Scientist: The target is the cell division protein BolA from Gammaproteobacteria: METNQVETLLKDALSLDEIIVKANGSHYEVIAVGTCFDGLRRLKREQLIYGPLMDTIKDGTIHAVSIRAFTPDEWQKERKFILPQ

The starting minibinder is: PPRLDLTVKVRREGDNVKAYVIDENGNEYTFILTPDEEDEDGNVYTTTVRDDDTGEILTLYVLIDSDGEAALFQIEIGDWAYVVPATLIDDN

The predicted pose of the binder on its target:
């Protein structure tokens, strides 16, 4: 599954300010930024992200997903350590 | 992030869930997870373990979908979460 397909799937399902998807074989890293995460416990944020991917995880296309979820305010503080400047 | 190649089977055990995890080196781990008190749907089970080598606290979850047919196994380490499929075996 291409990273663009994962990005589109998540953008269609969630109101995201930013999304970054990287693939390493069938392992995927997702970094998602959105106000939809405000006030949610960590598990709930993670469920919002992998929920749209559930069928793909179940059928074995995605073997594993690593997830980091940020509100825009949290992302302002963290993006310098995660993205190239 | 580090890759985790895990084979996970889970089964219901009373009110709890038992998870059988095999890592890429063939090491076997067994965990008992209890209902997550903050999950009102009754589909989330959790436990915490401490990694003896690093001292990090790992939060483990088993999530069983609303149909009761499929499961996910999740590990939270530091600021990231790792989600893999789990096979739900015998409900009795």
């Amino acid at each position: 599954m291409e990273t663009n397909q994962v990005e589109t799937l998540l953008k269609d399902a969630l109101s995201l300010d930013e999304i970054i998807v990287k693939a390493n074989g069938s392992h995927y890293e997702v970094i998602a930024v959105g106000t939809c995460f405000d006030g949610l416990r960590r598990l709930k944020r993670e469920q919002l992200i992998y929920g749209p991917l559930m069928d793909t995880i179940k059928d074995g296309t995605i073997h594993a997903v690593s997830i980091r979820a940020f509100t825009p305010d949290e992302w302002q503080k963290e993006r310098k350590f995660i993205l190239p400047q | 992030p580090p890759r985790l190649d895990l084979t996970v089977k889970v089964r219901r055990e009373g009110d709890n869930v038992k998870a059988y995890v095999i890592d890429e080196n063939g090491n076997e781990y067994t965990f008992i997870l209890t209902p997550d008190e903050e999950d009102e749907d009754g589909n989330v089970y959790t436990t915490t373990v401490r990694d003896d080598d690093t001292g990090e606290i790992l939060t483990l979850y088993v999530l069983i979908d609303s149909d009761g047919e499929a499961a996910l196994f999740q590990i939270e380490i530091g600021d990231w979460a790792y989600v893999v499929p789990a096979t739900l075996i015998d409900d009795n």

All structures and effects here come from comparing computed predictions, not from measurements.

In the first step, the binder's V84, a strand residue resting against target A64, becomes I. Is the binder predicted to bind more or less avidly?

Colleague: Apparently neither. I84 only grazes target H63 and A64, so its extra carbon seems to find little to fill. The starting design remains the current lead.

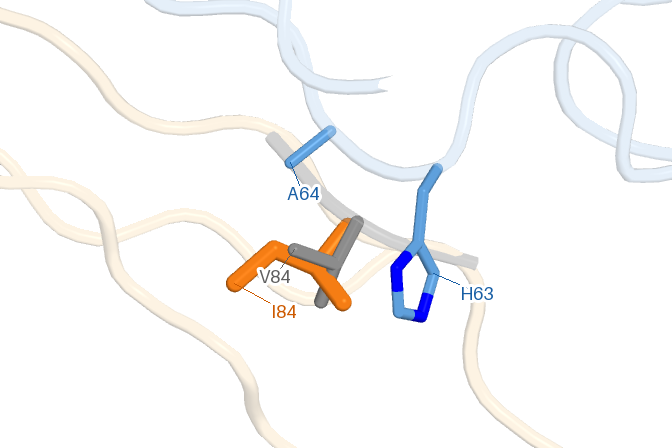
V to I at position 84 near target H63 and A64, with the old side chain gray, the new one orange and target residues blue. Throughout, dashed lines are the polar contacts of just the one model drawn; the text follows the consensus of the predictions, so the two can differ.

Scientist: Next door, binder V83 lies against target Y50 and pairs its backbone with V65. Good or bad for binding: V to I at position 83?

Colleague: Neither, by prediction, so V stays. I83 keeps those contacts and also reaches target I67. Either branched, nonpolar side chain seems to fit.

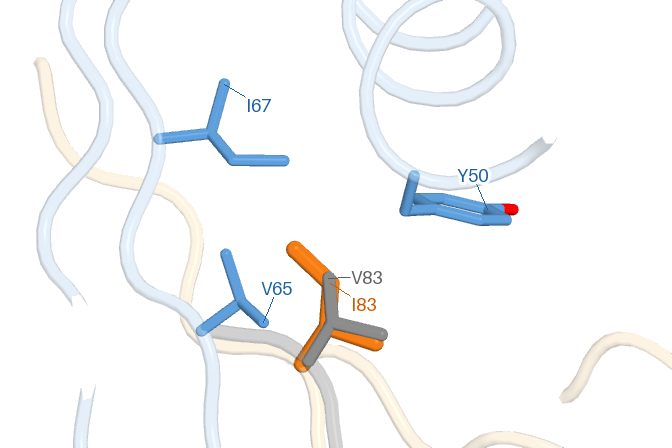
V to I at position 83, with target Y50, V65 and I67.

Scientist: Binder R3 hydrogen-bonds to target H27, D36 forms a salt bridge with R41, and Q74 hydrogen-bonds to E46. Are R to Q at position 3, D to N at 36 and Q to R at 74 likely to make it stickier?

Colleague: No, likely less sticky, and they are dropped. The H27 hydrogen bond and that R41 bridge disappear. R74 pairs with target E46 but sits near positive R42, which may repel it. Any of these could contribute.

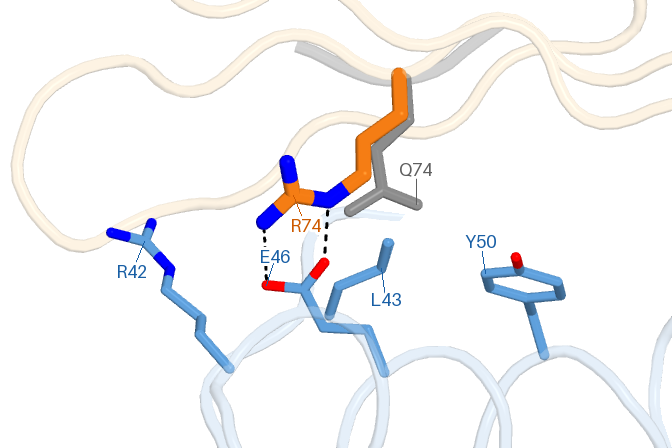
Q to R at position 74, with target R42, L43, E46 and Y50.

Scientist: In a binder loop, E38 leans on target R41 and forms a salt bridge with it. Up, down or flat: binding after E to Y at position 38?

Colleague: Flat in the prediction, so E stays. Y38 still lies against R41 without the charge pair, suggesting that this bridge is dispensable.

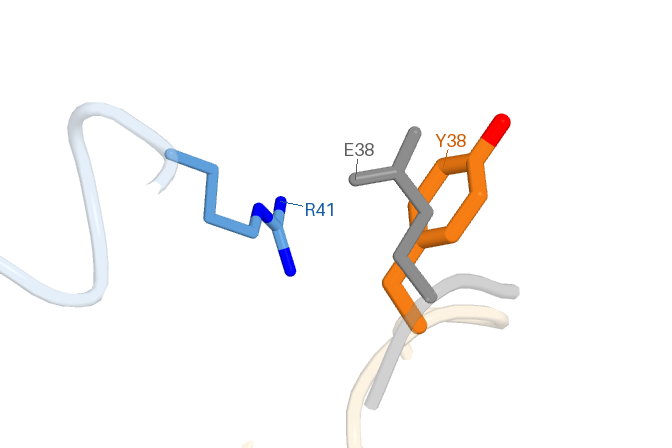
E to Y at position 38, beside target R41.

Scientist: Binder E40 has no steady contact, D79 forms a salt bridge with target R68, and P85 touches I57. How do E to D at position 40, D to G at 79 and P to A at 85 alter the interaction?

Colleague: The modelled interaction is enhanced, making this the current lead. G79 hydrogen-bonds through its backbone to target R42 and R68, D40 makes no steady contact, and A85 skims I57 and H63. Glycine's flexibility may help the loop settle, but no mutation is tested separately.

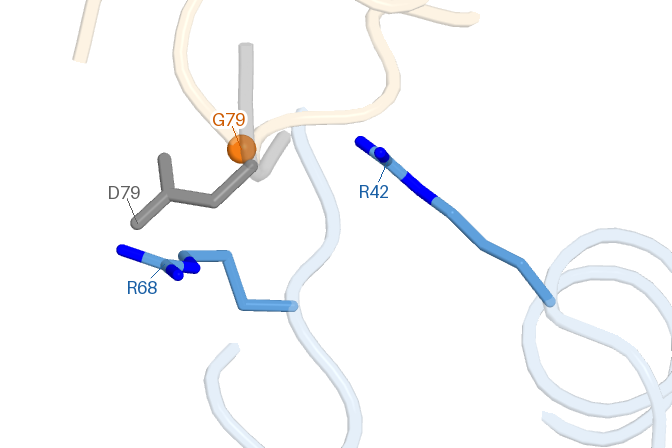
D to G at position 79, with target R42 and R68.

Scientist: Binder D36 pairs with target R41, T46 has no steady partner, and Y82 now rests on A64. Do D to E at position 36, T to V at 46 and Y to H at 82 make a better binder?

Colleague: No, it's predicted to be no different, and the current lead stands. E36 preserves the charge pair, V46 remains uninvolved, and H82 trades packing for a hydrogen bond to target S66, perhaps an even exchange.

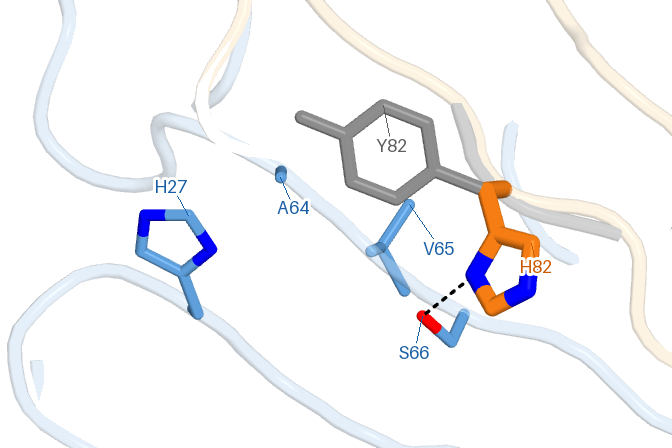
Y to H at position 82, with target H27, A64, V65 and S66.

Scientist: Binder E38 pairs with target R41 and Y61 touches L43, while A81 sits against E46 and shares a backbone hydrogen bond with I67. After E to Q at position 38, Y to I at 61 and A to K at 81, is binding more or less avid?

Colleague: Far less avid, the prediction suggests, so none is kept. Q38 and I61 retain their partners, but the binder shifts. K81 pairs with target E46, approaches positive R42, and switches its backbone bond to V65. A long side chain may disturb the strand pairing, though the other mutations could share the blame.

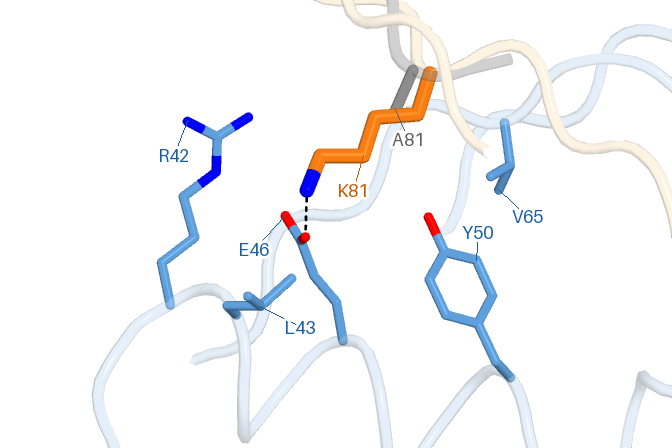
A to K at position 81, with the old binder laid onto the new pose and target R42, L43, E46, Y50 and V65.

Scientist: Binder L4 grazes target H27, while D36 and E38 pair with R41. Good or bad: L to K at position 4, D to L at 36 and E to N at 38?

Colleague: Neither, as computed, and the current lead stays. K4 still grazes H27, L36 brushes target L43, and N38 has no steady contact. The R41 bridges vanish without apparent cost, perhaps because water competes for such charges.

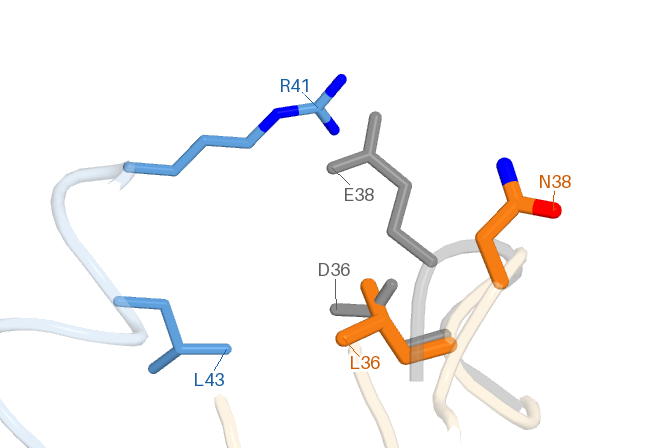
D to L at position 36 and E to N at 38, with target R41 and L43.

Scientist: Binder L6 brushes target H63, D39 brushes R41, and Y61 rests on L43. Are L to A at position 6, D to V at 39 and Y to F at 61 likely to add stickiness?

Colleague: No, likely less sticky, so they are discarded. A6 still brushes H63, V39 grazes L43, and F61 keeps its packing without the hydroxyl. These small contact changes don't explain the decline.

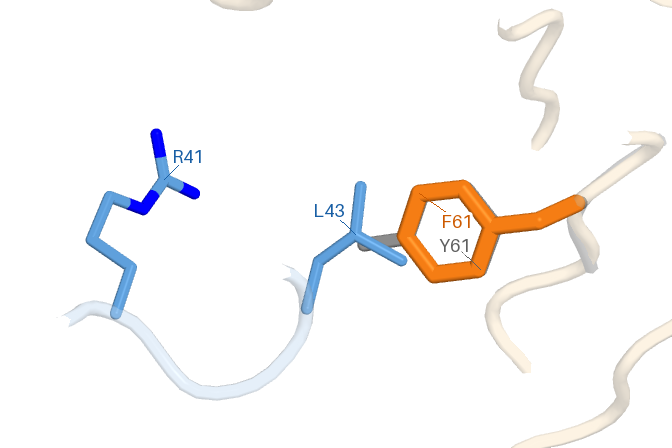
Y to F at position 61, with target R41 and L43.

Scientist: Binder L33 sits in a strand with no steady target contact. Up, down or flat after L to H at position 33?

Colleague: Predicted binding goes up, and this becomes the current lead. H33 has no steady contact either, but binder D39 gains a salt bridge with target K44. The effect may be indirect, and its cause is unclear.

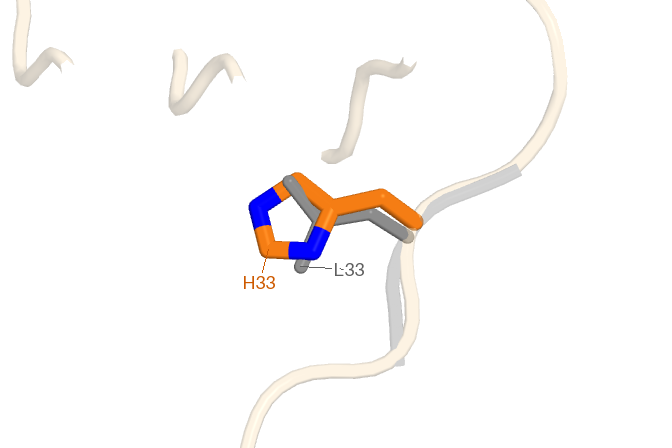
L to H at position 33, with no target residue close enough to draw.

Scientist: Binder L63 lies against target Q47 and Y50. How does L to V at position 63 alter the interaction?

Colleague: It leaves the predicted interaction unaltered, and L stays. The shorter valine hardly reaches either helix residue, and the K44 bridge goes, so neither feature looks essential.

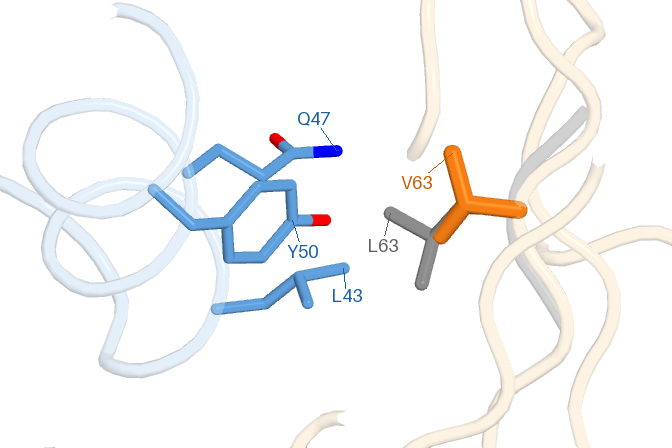
L to V at position 63, with target L43, Q47 and Y50.

Scientist: Binder E38 pairs with target R41, Y61 covers L43, and V83 nestles against Y50 and V65. Do E to Y at position 38, Y to S at 61 and V to T at 83 improve the binder?

Colleague: No, the prediction is for a much worse one, which is set aside. Y38 lies against R41 and was harmless alone earlier. S61 scarcely reaches L43, and T83 keeps its backbone bond but loses its packing. Lost nonpolar contact at either position is the likely cost.

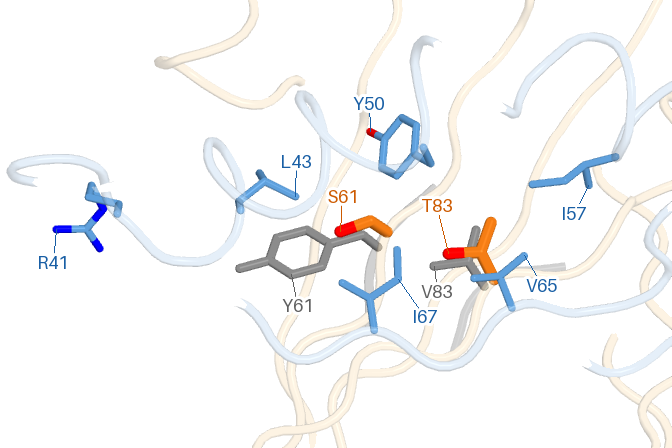
V to T at position 83 and Y to S at 61, with target R41, L43, Y50, I57, V65 and I67.

Scientist: Binder L72, on a strand, touches target Y50 and M54. More or less avid after L to F at position 72?

Colleague: Modelled binding looks unchanged, so L remains. The ring contacts M54 and I57 instead, apparently swapping one greasy patch for another.

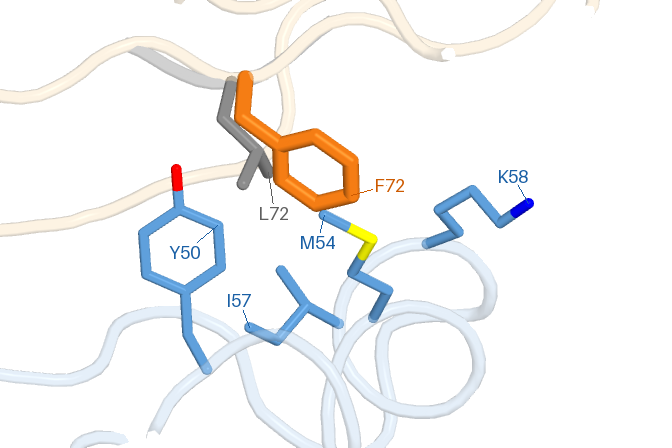
L to F at position 72, with target Y50, M54, I57 and K58.

Scientist: Binder P1 touches target E29, G79's backbone bonds to R42 and R68, and Y82 rests on A64. Good or bad: P to S at position 1, G to D at 79 and Y to H at 82?

Colleague: Neither, in the prediction, so they aren't adopted. S1 loses contact and H82 bonds to target S66. D79 regains the R68 bridge but nears negative target E78, effects that may cancel. Glycine here doesn't seem indispensable.

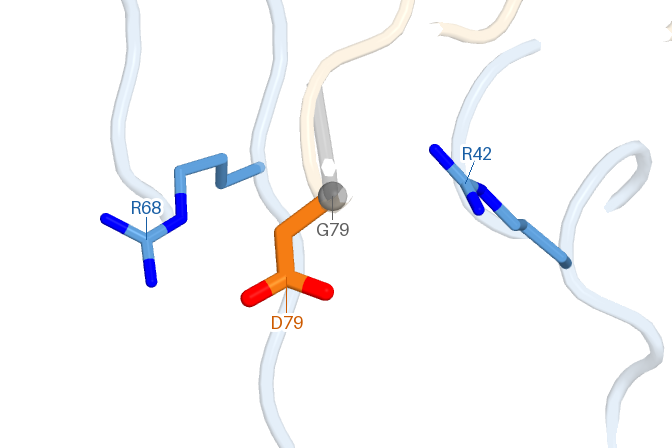
G to D at position 79, with target R42 and R68.

Scientist: Binder P2 grazes target S66, E38 pairs with R41, and A81 sits against E46. Is the binder likely stickier with P to M at position 2, E to Q at 38 and A to L at 81?

Colleague: No, likely far less sticky, and the current lead holds. M2 still grazes S66 and Q38 hydrogen-bonds to R41. L81 keeps its backbone bond and reaches target Y50. As with lysine, I suspect crowding, although both designs also carry Q38.

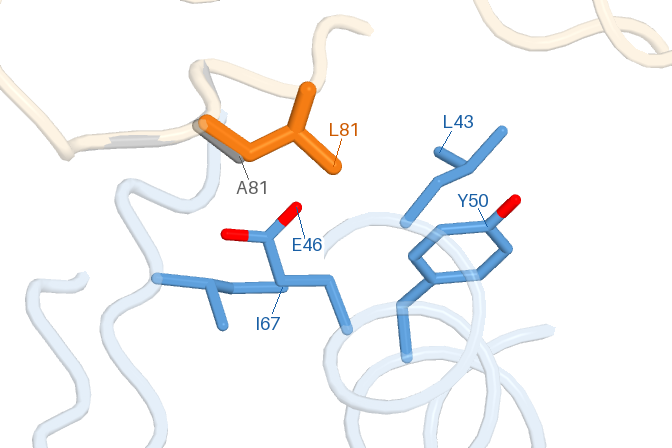
A to L at position 81, with target L43, E46, Y50 and I67.

Scientist: Binder E76 forms a salt bridge with target R42, G79 bonds to R42 and R68, and V83 packs against Y50 and V65. Up, down or flat after E to Q at position 76, G to D at 79 and V to D at 83?

Colleague: Sharply down, as predicted, and all are dropped. No reliable arrangement emerges, so new contacts can't be read. D79 was tolerated before, which points toward a charge buried at 83 or the loss of E76's charge.

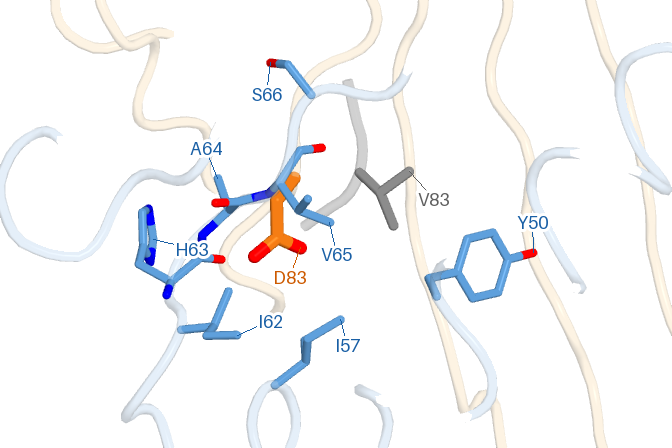
V to D at position 83, laid onto the earlier pose, with target Y50, I57 and I62 through S66.

Scientist: Binder P1 touches target E29, Q74 hydrogen-bonds to E46, and Y82 rests on A64. How do P to S at position 1, Q to I at 74 and Y to H at 82 alter the interaction?

Colleague: It is predicted to strengthen, giving a new current lead. S1 has no steady contact, H82 bonds to target S66, and I74 packs against Y50. S1 and H82 brought no gain alongside D79, so nonpolar contact from I74 is the likeliest reason, though it isn't isolated.

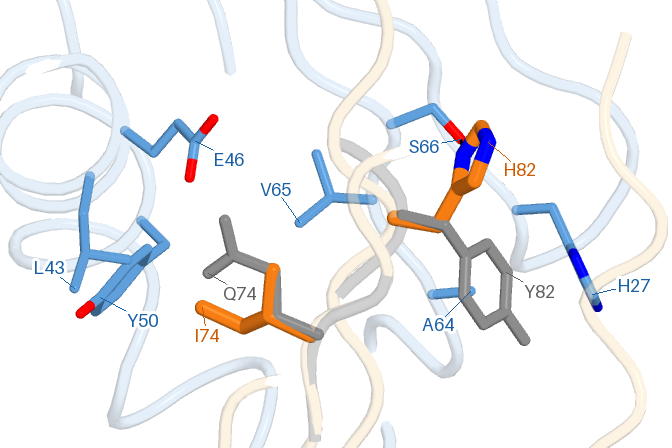
Y to H at position 82 and Q to I at 74, with target H27, L43, E46, Y50 and A64 through S66.

Scientist: Binder V83 still lies against target Y50 and pairs with V65. Does V to K at position 83 make a better binder?

Colleague: No, a far worse one by prediction, with no dependable placement on the target, so V stays. This mutation stands alone, and suggests that the nonpolar site cannot accommodate a long, charged side chain.

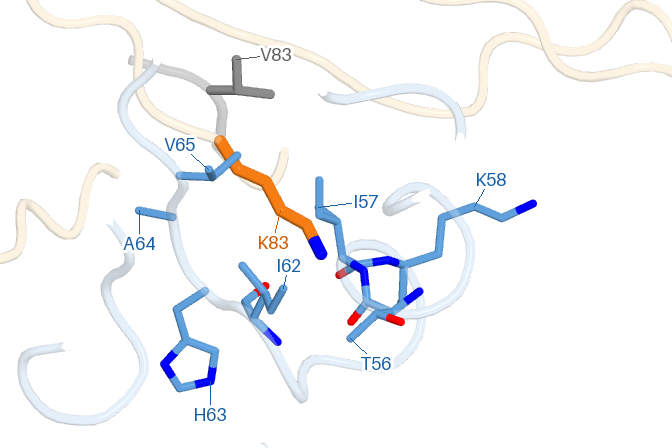
V to K at position 83, laid onto the earlier pose, with target T56 through K58 and I62 through V65.

Scientist: Which design is best overall?

Colleague: The current lead, predicted to bind far better than the start, with a confidently modelled interface. It carries S1, H33, D40, I74, G79, H82 and A85: SPRLDLTVKVRREGDNVKAYVIDENGNEYTFIHTPDEEDDDGNVYTTTVRDDDTGEILTLYVLIDSDGEAALFIIEIGGWAHVVAATLIDDN

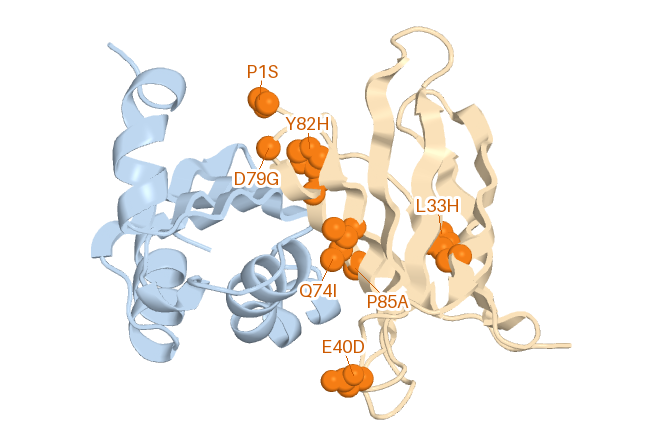
The final complex, with the target pale blue, the binder pale orange and changed side chains as orange spheres.

Scientist: What does this target want from a binder?

Colleague: The predictions favor a strand whose backbone pairs with target V65 and I67 through binder positions 83 and 81. They favor V or I at 83 and, less certainly, small alanine at 81. Nonpolar side chains at binder 63, 72 and 74 suit the helix face around target Y50, and Y61 covers L43. Binder E76 pairs with target R42 and W80 spreads across the target's strands, though neither is tested alone. The salt bridges to target R41 look optional. Avoid charge at binder 83, and be wary of polar residues there, bulk at 81, arginine at 74 and replacing Y61.